Shaping a minibinder against HisH

The starting design is a helical minibinder of 80 residues, set against imidazole glycerol phosphate synthase subunit HisH 1 from Parasynechococcus marenigrum. Every structure and outcome here is a model's prediction, untested by experiment.

Target: MSKIAIVDYGMCNLWSIKSAIQFIGYDSILTSDPKDILNSSAIILPGVGSFKTGMDNLLSLGLSQAIIDACMFRSIPILGICLGFQLLCCSSEEPSYTKGLSLLPIQIVPLCRHIDASFVLPHVGFTSVYTSKNDPLFKNIANKSDFYFVHSYGAFNVPHDFTTYSYCNYDAKIISSANVNHIMGVQFHPEKSQTNGLILLDNFLSFSNV

Starting binder: MSVEEKAERLEELLYEMHSAIQEQDVEEFVELNEEYEEIMGEVEELDDDEIEEYKEKFKAIARTGKYLLKNMKALIELNQ

Predicted starting complex, target first:
Amino acid sequence: MSKIAIVDYGMCNLWSIKSAIQFIGYDSILTSDPKDILNSSAIILPGVGSFKTGMDNLLSLGLSQAIIDACMFRSIPILGICLGFQLLCCSSEEPSYTKGLSLLPIQIVPLCRHIDASFVLPHVGFTSVYTSKNDPLFKNIANKSDFYFVHSYGAFNVPHDFTTYSYCNYDAKIISSANVNHIMGVQFHPEKSQTNGLILLDNFLSFSNV
Amino acid sequence: MSVEEKAERLEELLYEMHSAIQEQDVEEFVELNEEYEEIMGEVEELDDDEIEEYKEKFKAIARTGKYLLKNMKALIELNQ
């Protein structure tokens, strides 16, 4: 009865994530049905593209409310990946100010606001991630391990006392992951981060008792 | 209010408190939290027999309420 729901809200090719989960030994379903979210044991919220379009799609499909219900009232763990991480946050400016799911007290802003113009945007490639000792996502992953990033918007600040977080250096410290209890998000793509990405996905699923 | 009605109102309050976080409406959140705490205080005064059927639901409600309070406080600190 353990079901991993990969949320399909029309914002990316989900095959890489589904394949990575299958490779580490778990079954998952790709779903746009709110009932599947509510009845899951763990939720993967992936995505690429604009924050506003992502939020509009979640709302129109009833998935916004289903995710909130699942996480707040059923304590179903969620891992947001890239755009999915950002959608868990309070807001983004991509392409204009838009309210998010507000499950993580974090604001998403353009990287260009905090990074010198000499740095290439989007931030693309493997970058070392500095982690917290007790972060369940990074169990058995060495500090400063490389993960694959591709993004033009991100977070530069988190509430330290409430949030377990990681960061990378790309001129400035960019928040690479943030967790509040079972609500977790990563800015990088674990499905494209080789062995360490697979270990991270397995850590999330093991945390979720799938 | 019955035990069932208290649980239902508390869940409504949790949704309203989350909505207040989304709107960054601190005054609304504080008012909702005051009602939440009042009803939770009433639940804490009930005997175990009176709440037995709803005990796990009240534990989940309390966990969510604690999370929402911390989330609002964290958001306030972030905007300072």
């Amino acid at each position: 009865m353990s079901k991993i729901a990969i949320v399909d809200y029309g914002m990316c090719n989900l095959w890489s994530i589904k394949s990575a989960i299958q490779f580490i030994g778990y079954d998952s379903i790709l779903t746009s049905d709110p009932k599947d979210i509510l009845n899951s044991s763990a939720i993967i919220l992936p995505g690429v593209g604009s924050f506003k379009t992502g939020m509009d799609n979640l709302l129109s499909l009833g998935l916004s409310q289903a995710i909130i219900d699942a996480c707040m009232f059923r304590s179903i763990p969620i891992l947001g990946i890239c755009l999915g991480f950002q959608l868990l946050c309070c807001s983004s400016e991509e392409p204009s100010y838009t309210k998010g799911l507000s499950l993580l007290p974090i604001q998403i802003v353009p990287l260009c606001r905090h990074i010198d113009a000499s740095f290439v945007l989007p931030h693309v490639g493997f970058t070392s991630v500095y982690t917290s000792k007790n972060d369940p996502l990074f169990k058995n992953i060495a500090n400063k391990s490389d993960f694959y990033f591709v993004h033009s918007y991100g977070a530069f600040n988190v509430p330290h006392d409430f949030t377990t977080y990681s960061y990378c250096n790309y001129d400035a410290k960019i928040i690479s992951s943030a967790n509040v209890n079972h609500i977790m998000g990563v800015q990088f793509h674990p499905e494209k981060s080789q062995t360490n990405g697979l270990i991270l996905l397995d850590n999330f699923l093991s945390f979720s008792n799938v | 209010m019955s035990v069932e009605e208290k649980a239902e109102r508390l869940e409504e309050l949790l949704y309203e408190m989350h909505s207040a976080i989304q709107e960054q409406d601190v005054e609304e959140f504080v008012e909702l939290n005051e009602e939440y705490e009042e009803i939770m205080g009433e639940v804490e005064e009930l005997d175990d027999d009176e709440i037995e059927e709803y005990k796990e639901k009240f534990k989940a409600i309390a966990r969510t309420g604690k999370y929402l309070l911390k989330n609002m406080k964290a958001l306030i600190e972030l905007n300072q």

The binder's first helix lies against the target's Asp69, Met72 and Phe73 and reaches the loop around Lys99. Its fourth helix runs from target Met72 across a largely nonpolar surface that includes Leu103, Pro105 and Phe162. Each trial mutates the incumbent, the best binder so far.

What happens with leucine in place of Gln24, alanine in place of Tyr67 and serine in place of Leu68? Gln24, in a loop, only grazes the target. On the fourth helix, Tyr67 hydrogen-bonds to the target's Leu103 backbone and rests on Phe162, Val180 and Ile183, while Leu68 meets target Met72.

Result: The design is far less likely to bind, by the model. Ala67 has no lasting contact, and Ser68 and Leu24 only brush the target. Lost nonpolar packing is the probable cause.

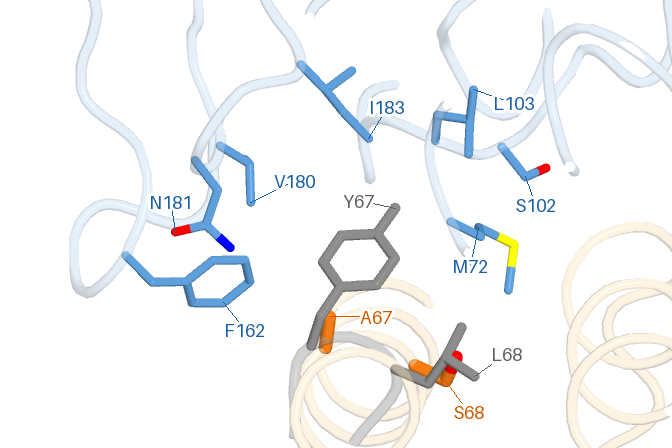
Alanine at 67 and serine at 68 near target Met72 and Phe162, with old side chains gray, new ones orange and target residues blue. Only one of the repeated predictions is pictured each time, with dashes for its possible hydrogen bonds; some don't hold up in repeat predictions, and the text doesn't count them.

How about glycine in place of Lys70, which leans from the fourth helix onto target Phe162?

Result: By the model, binding is slightly more likely, and this becomes the incumbent. Gly70 hardly reaches Phe162, so the contacts do not explain the gain.

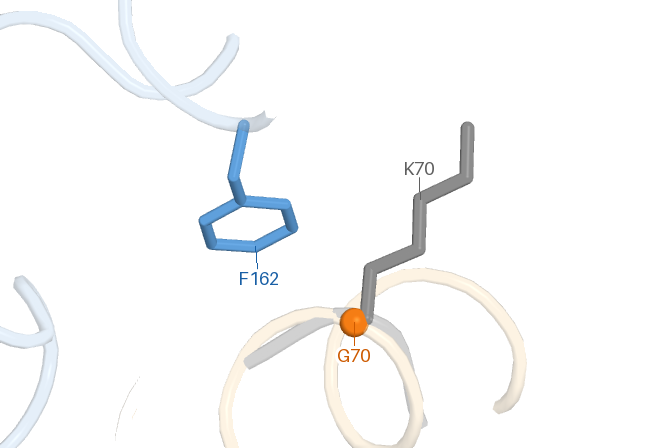
Glycine at 70 beside target Phe162.

What follows from proline in place of Leu14, tyrosine in place of Gly70 and methionine in place of Leu75? Leu14, on the first helix, touches target Phe73, Gly70 skims target Phe162, and Leu75 meets target Cys90.

Result: The model makes binding far less likely. Tyr70 adds hydrogen bonds to target Asp161 and Thr163, and the other two keep their partners, but binder Tyr67 and Asn71 lose target Phe162. Proline may distort its helix, or tyrosine may crowd its neighbours.

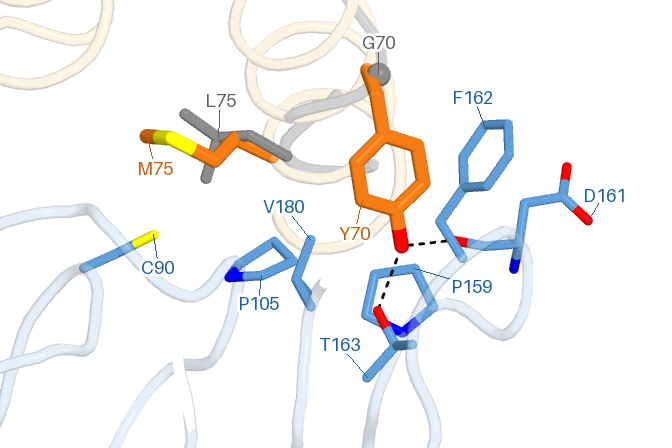
Tyrosine at 70 and methionine at 75, with target Cys90, Asp161, Phe162 and Thr163.

What of phenylalanine in place of both Tyr67 and Ala74, with tyrosine in place of Asn79? Tyr67 covers the target patch around Val180, Ala74 nestles against target Pro105, Pro159 and Phe162, and Asn79 hydrogen-bonds to target Gln107.

Result: This design is predicted to be far less likely to bind. The model cannot place it reliably, so no contacts reveal which mutation is responsible.

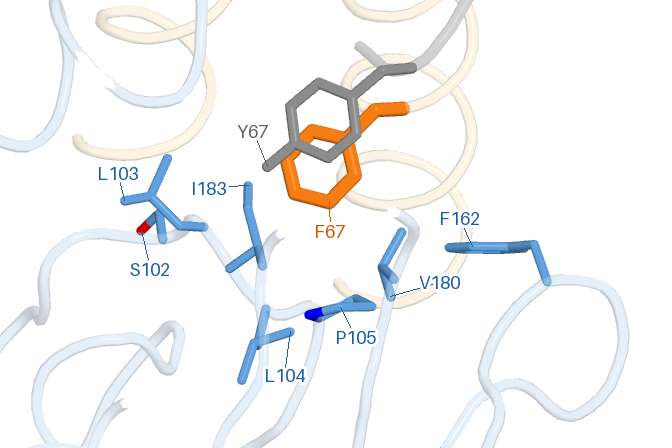
Phenylalanine at 67, with target Leu103, Phe162, Val180 and Ile183.

What does lysine in place of Gln22 do? This first-helix glutamine lightly touches target Ile68 and the loop from Lys99 to Ser102.

Result: Binding is about as likely as before, by the model, and the incumbent stays. Lys22 settles against target Ser102, while binder Leu75 loses target Cys90, perhaps an even trade.

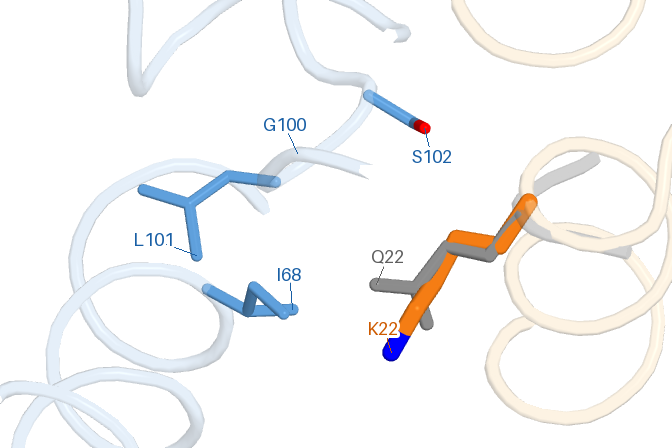
Lysine at 22 near target Ile68 and Ser102.

How does the binder fare with arginine in place of both Tyr15 and Gly70, and phenylalanine in place of His18? Tyr15 hydrogen-bonds to target Asp69 and touches Phe73. His18 lies on target Ile68 and Met72 and bonds to the Leu101 backbone. Gly70 grazes target Phe162.

Result: The predicted chance of binding is essentially unchanged, so nothing is kept. Arg15 forms a salt bridge with target Asp69, Phe18 exchanges its hydrogen bond for broader packing, and Arg70 bonds to the target's Asp161 backbone. Packing lost along the fourth helix may offset these gains.

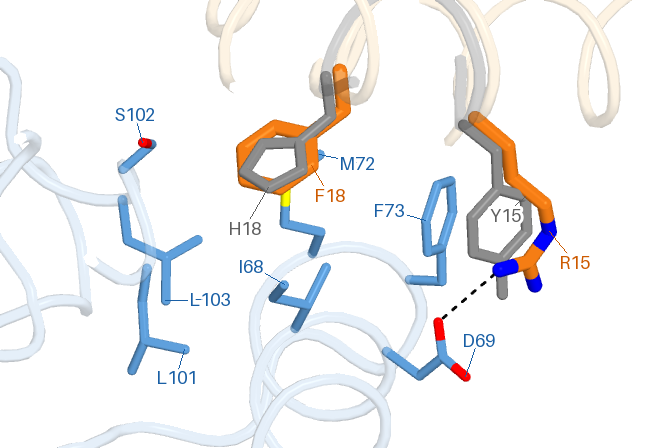
Phenylalanine at 18 and arginine at 15, with target Asp69, Met72 and Phe73.

What if we put tryptophan in place of His18, lysine in place of Tyr67 and histidine in place of Leu78? His18 sits on target Ile68 and Met72, Tyr67 on the target's Val180 patch, and Leu78 against target Ile106 and Asn157.

Result: Binding becomes far less likely, by the model, which finds no trustworthy arrangement. A charge on a nonpolar patch could be costly, but that remains conjecture.

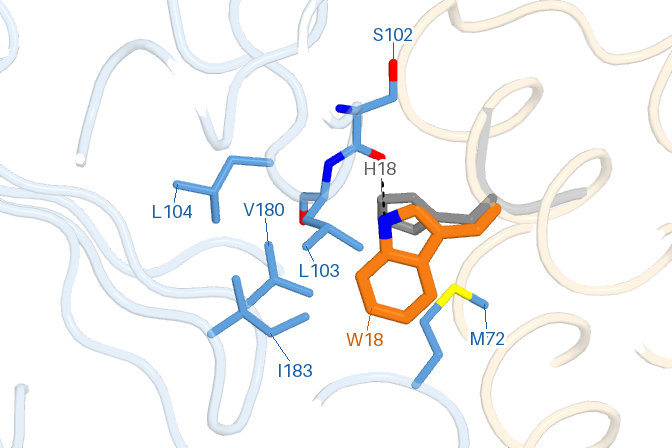
Tryptophan at 18 with target Met72, Ser102 and Leu103, the old binder laid onto the new pose.

What comes of aspartate in place of Glu23 and serine in place of both Leu78 and Asn79? Glu23 makes a salt bridge with target Lys99. Near the binder's end, Leu78 touches target Ile106 and Asn157, and Asn79 bonds to target Gln107.

Result: The model finds this design less likely to bind. Asp23 preserves the salt bridge, but neither serine holds a contact, suggesting that the helix end loses its grip.

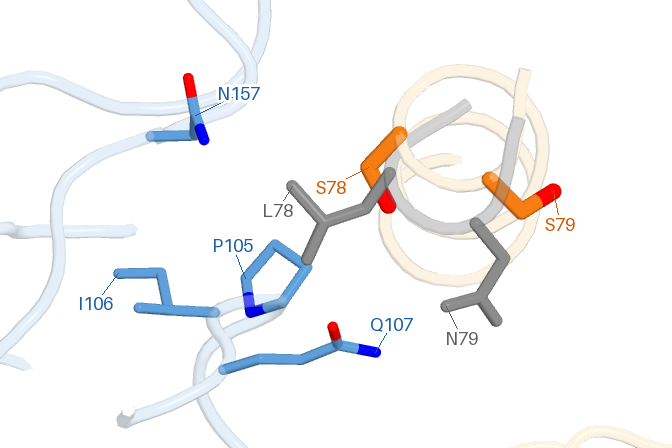
Serines at 78 and 79 near target Ile106, Gln107 and Asn157.

What would you expect from valine in place of Ala60, phenylalanine in place of Tyr67 and methionine in place of Asn71, all on the fourth helix? Ala60 has no stable partner. Tyr67 and Asn71 bond to the target backbone at Leu103 and Ser102 respectively, and both touch Phe162.

Result: The design is more likely to bind, by the model, and becomes the incumbent. Val60 reaches target Phe73, Phe67 keeps the nonpolar patch, and Met71 spreads over target Ser102 through Pro105 and Phe162. Added packing plausibly outweighs the lost hydrogen bonds, though no single mutation can claim the credit. Evidently Phe67 need not bring the collapse seen earlier.

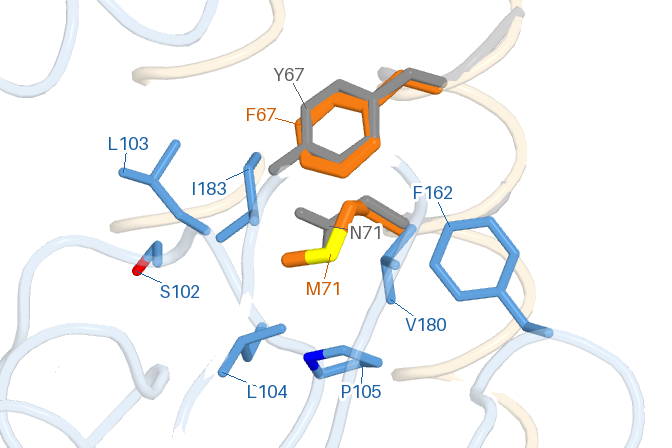
Phenylalanine at 67 and methionine at 71, with target Leu103, Pro105 and Phe162.

And on the first helix, isoleucine in place of Glu11, arginine in place of Tyr15 and aspartate in place of Glu23? Glu11 and Tyr15 touch target Phe73, Tyr15 bonds to target Asp69, and Glu23 pairs with target Lys99.

Result: Binding is predicted to be more likely, and all three mutations carry forward. Ile11 and Arg15 rest on target Phe73, while Arg15 and Asp23 form salt bridges with target Asp69 and Lys99 respectively. Isoleucine probably suits an aromatic ring better than glutamate does, and arginine complements the acid, but their effects are not separated.

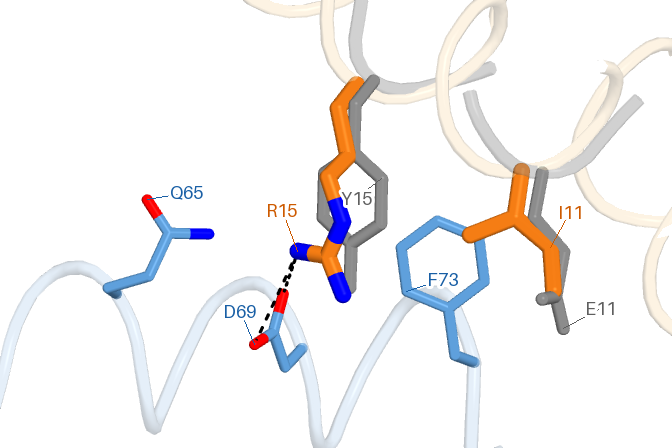
Arginine at 15 and isoleucine at 11, with target Asp69 and Phe73.

What about tryptophan in place of Ile11, that neighbour of target Phe73?

Result: The model sees binding as about equally likely, and isoleucine stays. Trp11 lies on the same ring, so extra bulk seems to offer little.

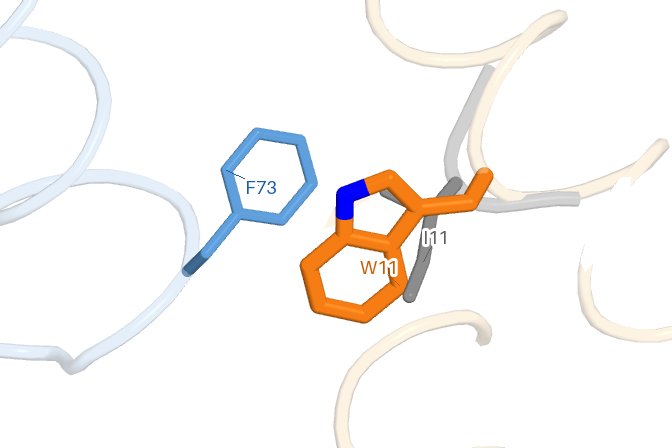
Tryptophan at 11 beside target Phe73.

Where do valine in place of Leu14, asparagine in place of Gln22 and isoleucine in place of Val60 lead? Leu14 and Val60 touch target Phe73, and Gln22 bonds to the target's Gly100 backbone.

Result: Predicted binding holds roughly level, and the incumbent stands. Val14 and Ile60 still meet target Phe73, while Asn22 keeps the bond and adds one to target Ser102. These similar side chains appear to do similar jobs.

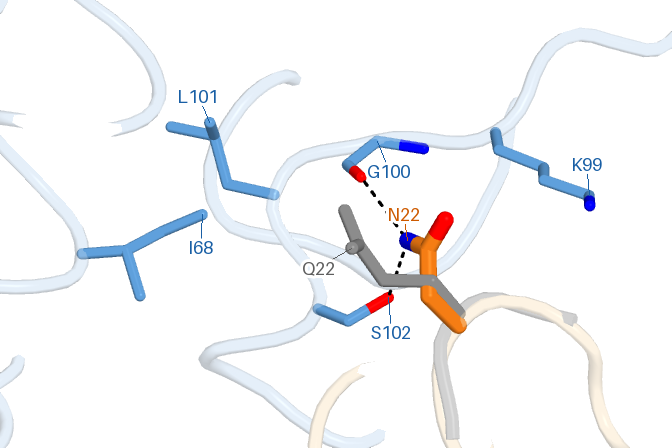
Asparagine at 22, with target Lys99, Gly100 and Ser102.

What happens with histidine in place of Leu68, leucine in place of Met71 and valine in place of Leu75? The old residues touch, respectively, the target's Met72, its Ser102 to Pro105 loop and Phe162, and its Cys90.

Result: By the model, this binder is less likely to bind. His68 retains target Met72, but Leu71 holds only target Pro105 and Phe162, Val75 scarcely reaches target Cys90, and binder Phe67 loses target Leu103. Thinner packing at several positions may be the cause.

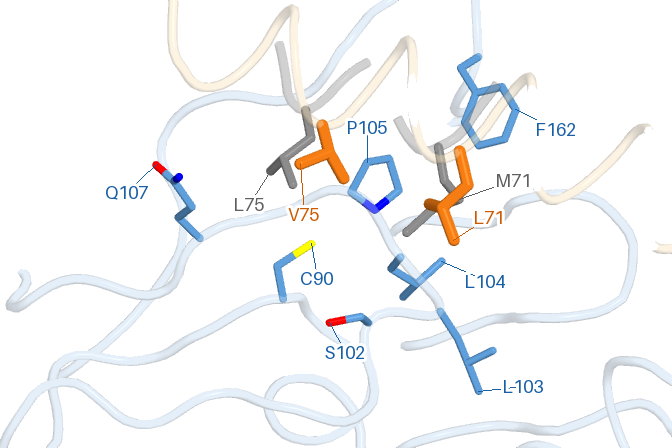
Leucine at 71 and valine at 75, with target Cys90, Pro105 and Phe162.

How about lysine in place of Glu31 and valine in place of both Thr64 and Met71? Glu31, on the second helix, has no regular target contact. Thr64 touches target Met72 and bonds to its backbone, and Met71 covers the target loop around Leu103.

Result: The design is about as likely to bind, by the model, and is not kept. Lys31 stays clear, Val64 touches target Met72 and Phe73, and Val71 retains only target Phe162. New bonds from binder Arg63 to the target backbone may help compensate.

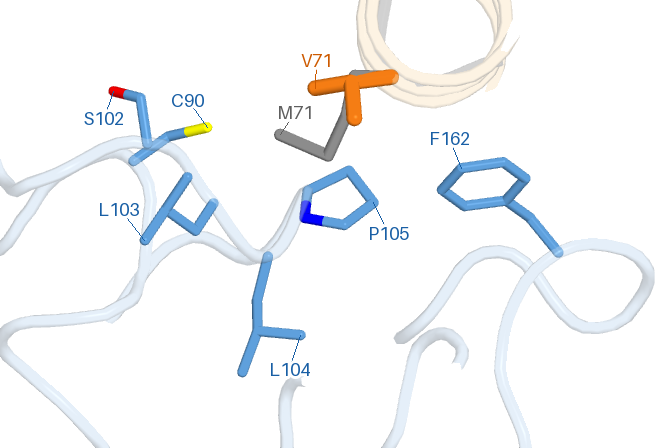
Valine at 71 near target Leu103, Pro105 and Phe162.

What do we get from alanine in place of Leu14, tyrosine in place of Asn33 and phenylalanine in place of Met71? Leu14 meets target Phe73, Asn33 on the second helix has no settled target partner, and Met71 covers the same loop.

Result: Binding is slightly less likely in the model, so the incumbent remains. Ala14 still touches target Phe73, Tyr33 finds no partner, and Phe71 keeps methionine's contacts while adding target Cys90. The contacts give no clear reason for the dip.

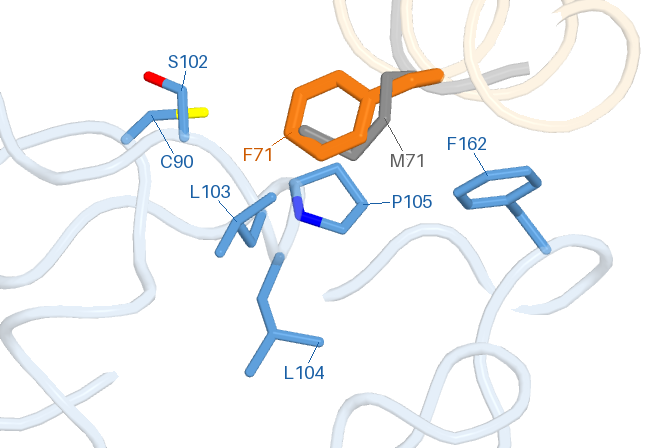
Phenylalanine at 71, with target Cys90, Leu103 and Phe162.

The best design overall carries Ile11, Arg15, Asp23, Val60, Phe67, Gly70 and Met71. By the model, it is far more likely to bind than the start, with a confidently predicted interface.

Final binder: MSVEEKAERLIELLREMHSAIQDQDVEEFVELNEEYEEIMGEVEELDDDEIEEYKEKFKVIARTGKFLLGMMKALIELNQ

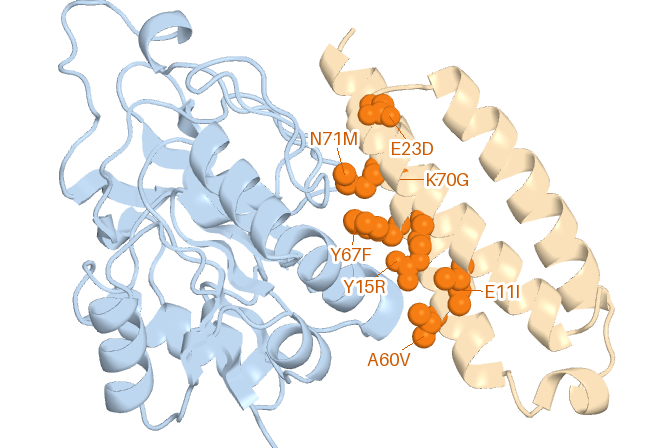
The final complex, target pale blue and binder pale orange, with side chains that differ from the start as orange spheres.

What, then, does this target want? The predictions favor nonpolar side chains at binder positions 11, 14 and 60 around target Phe73, an aromatic ring at 67 on the target's Val180 patch, and methionine at 71 along its Leu103 loop, though valine there is tolerated alongside other mutations. Binder Leu68, Ala74, Leu75 and Leu78 extend that packing. Among polar contacts, the favored binder sets Arg15 against target Asp69 and an acid at 23 against target Lys99, with His18 bonding to the target backbone and Asn79 to target Gln107.

The predictions disfavor designs with a tiny or charged residue at binder position 67, proline in the first helix, bulky rings at 74 and 79 together, or shortened side chains toward the end of the fourth helix. Each of those warnings comes from mutations made in combination, so none is pinned to one residue.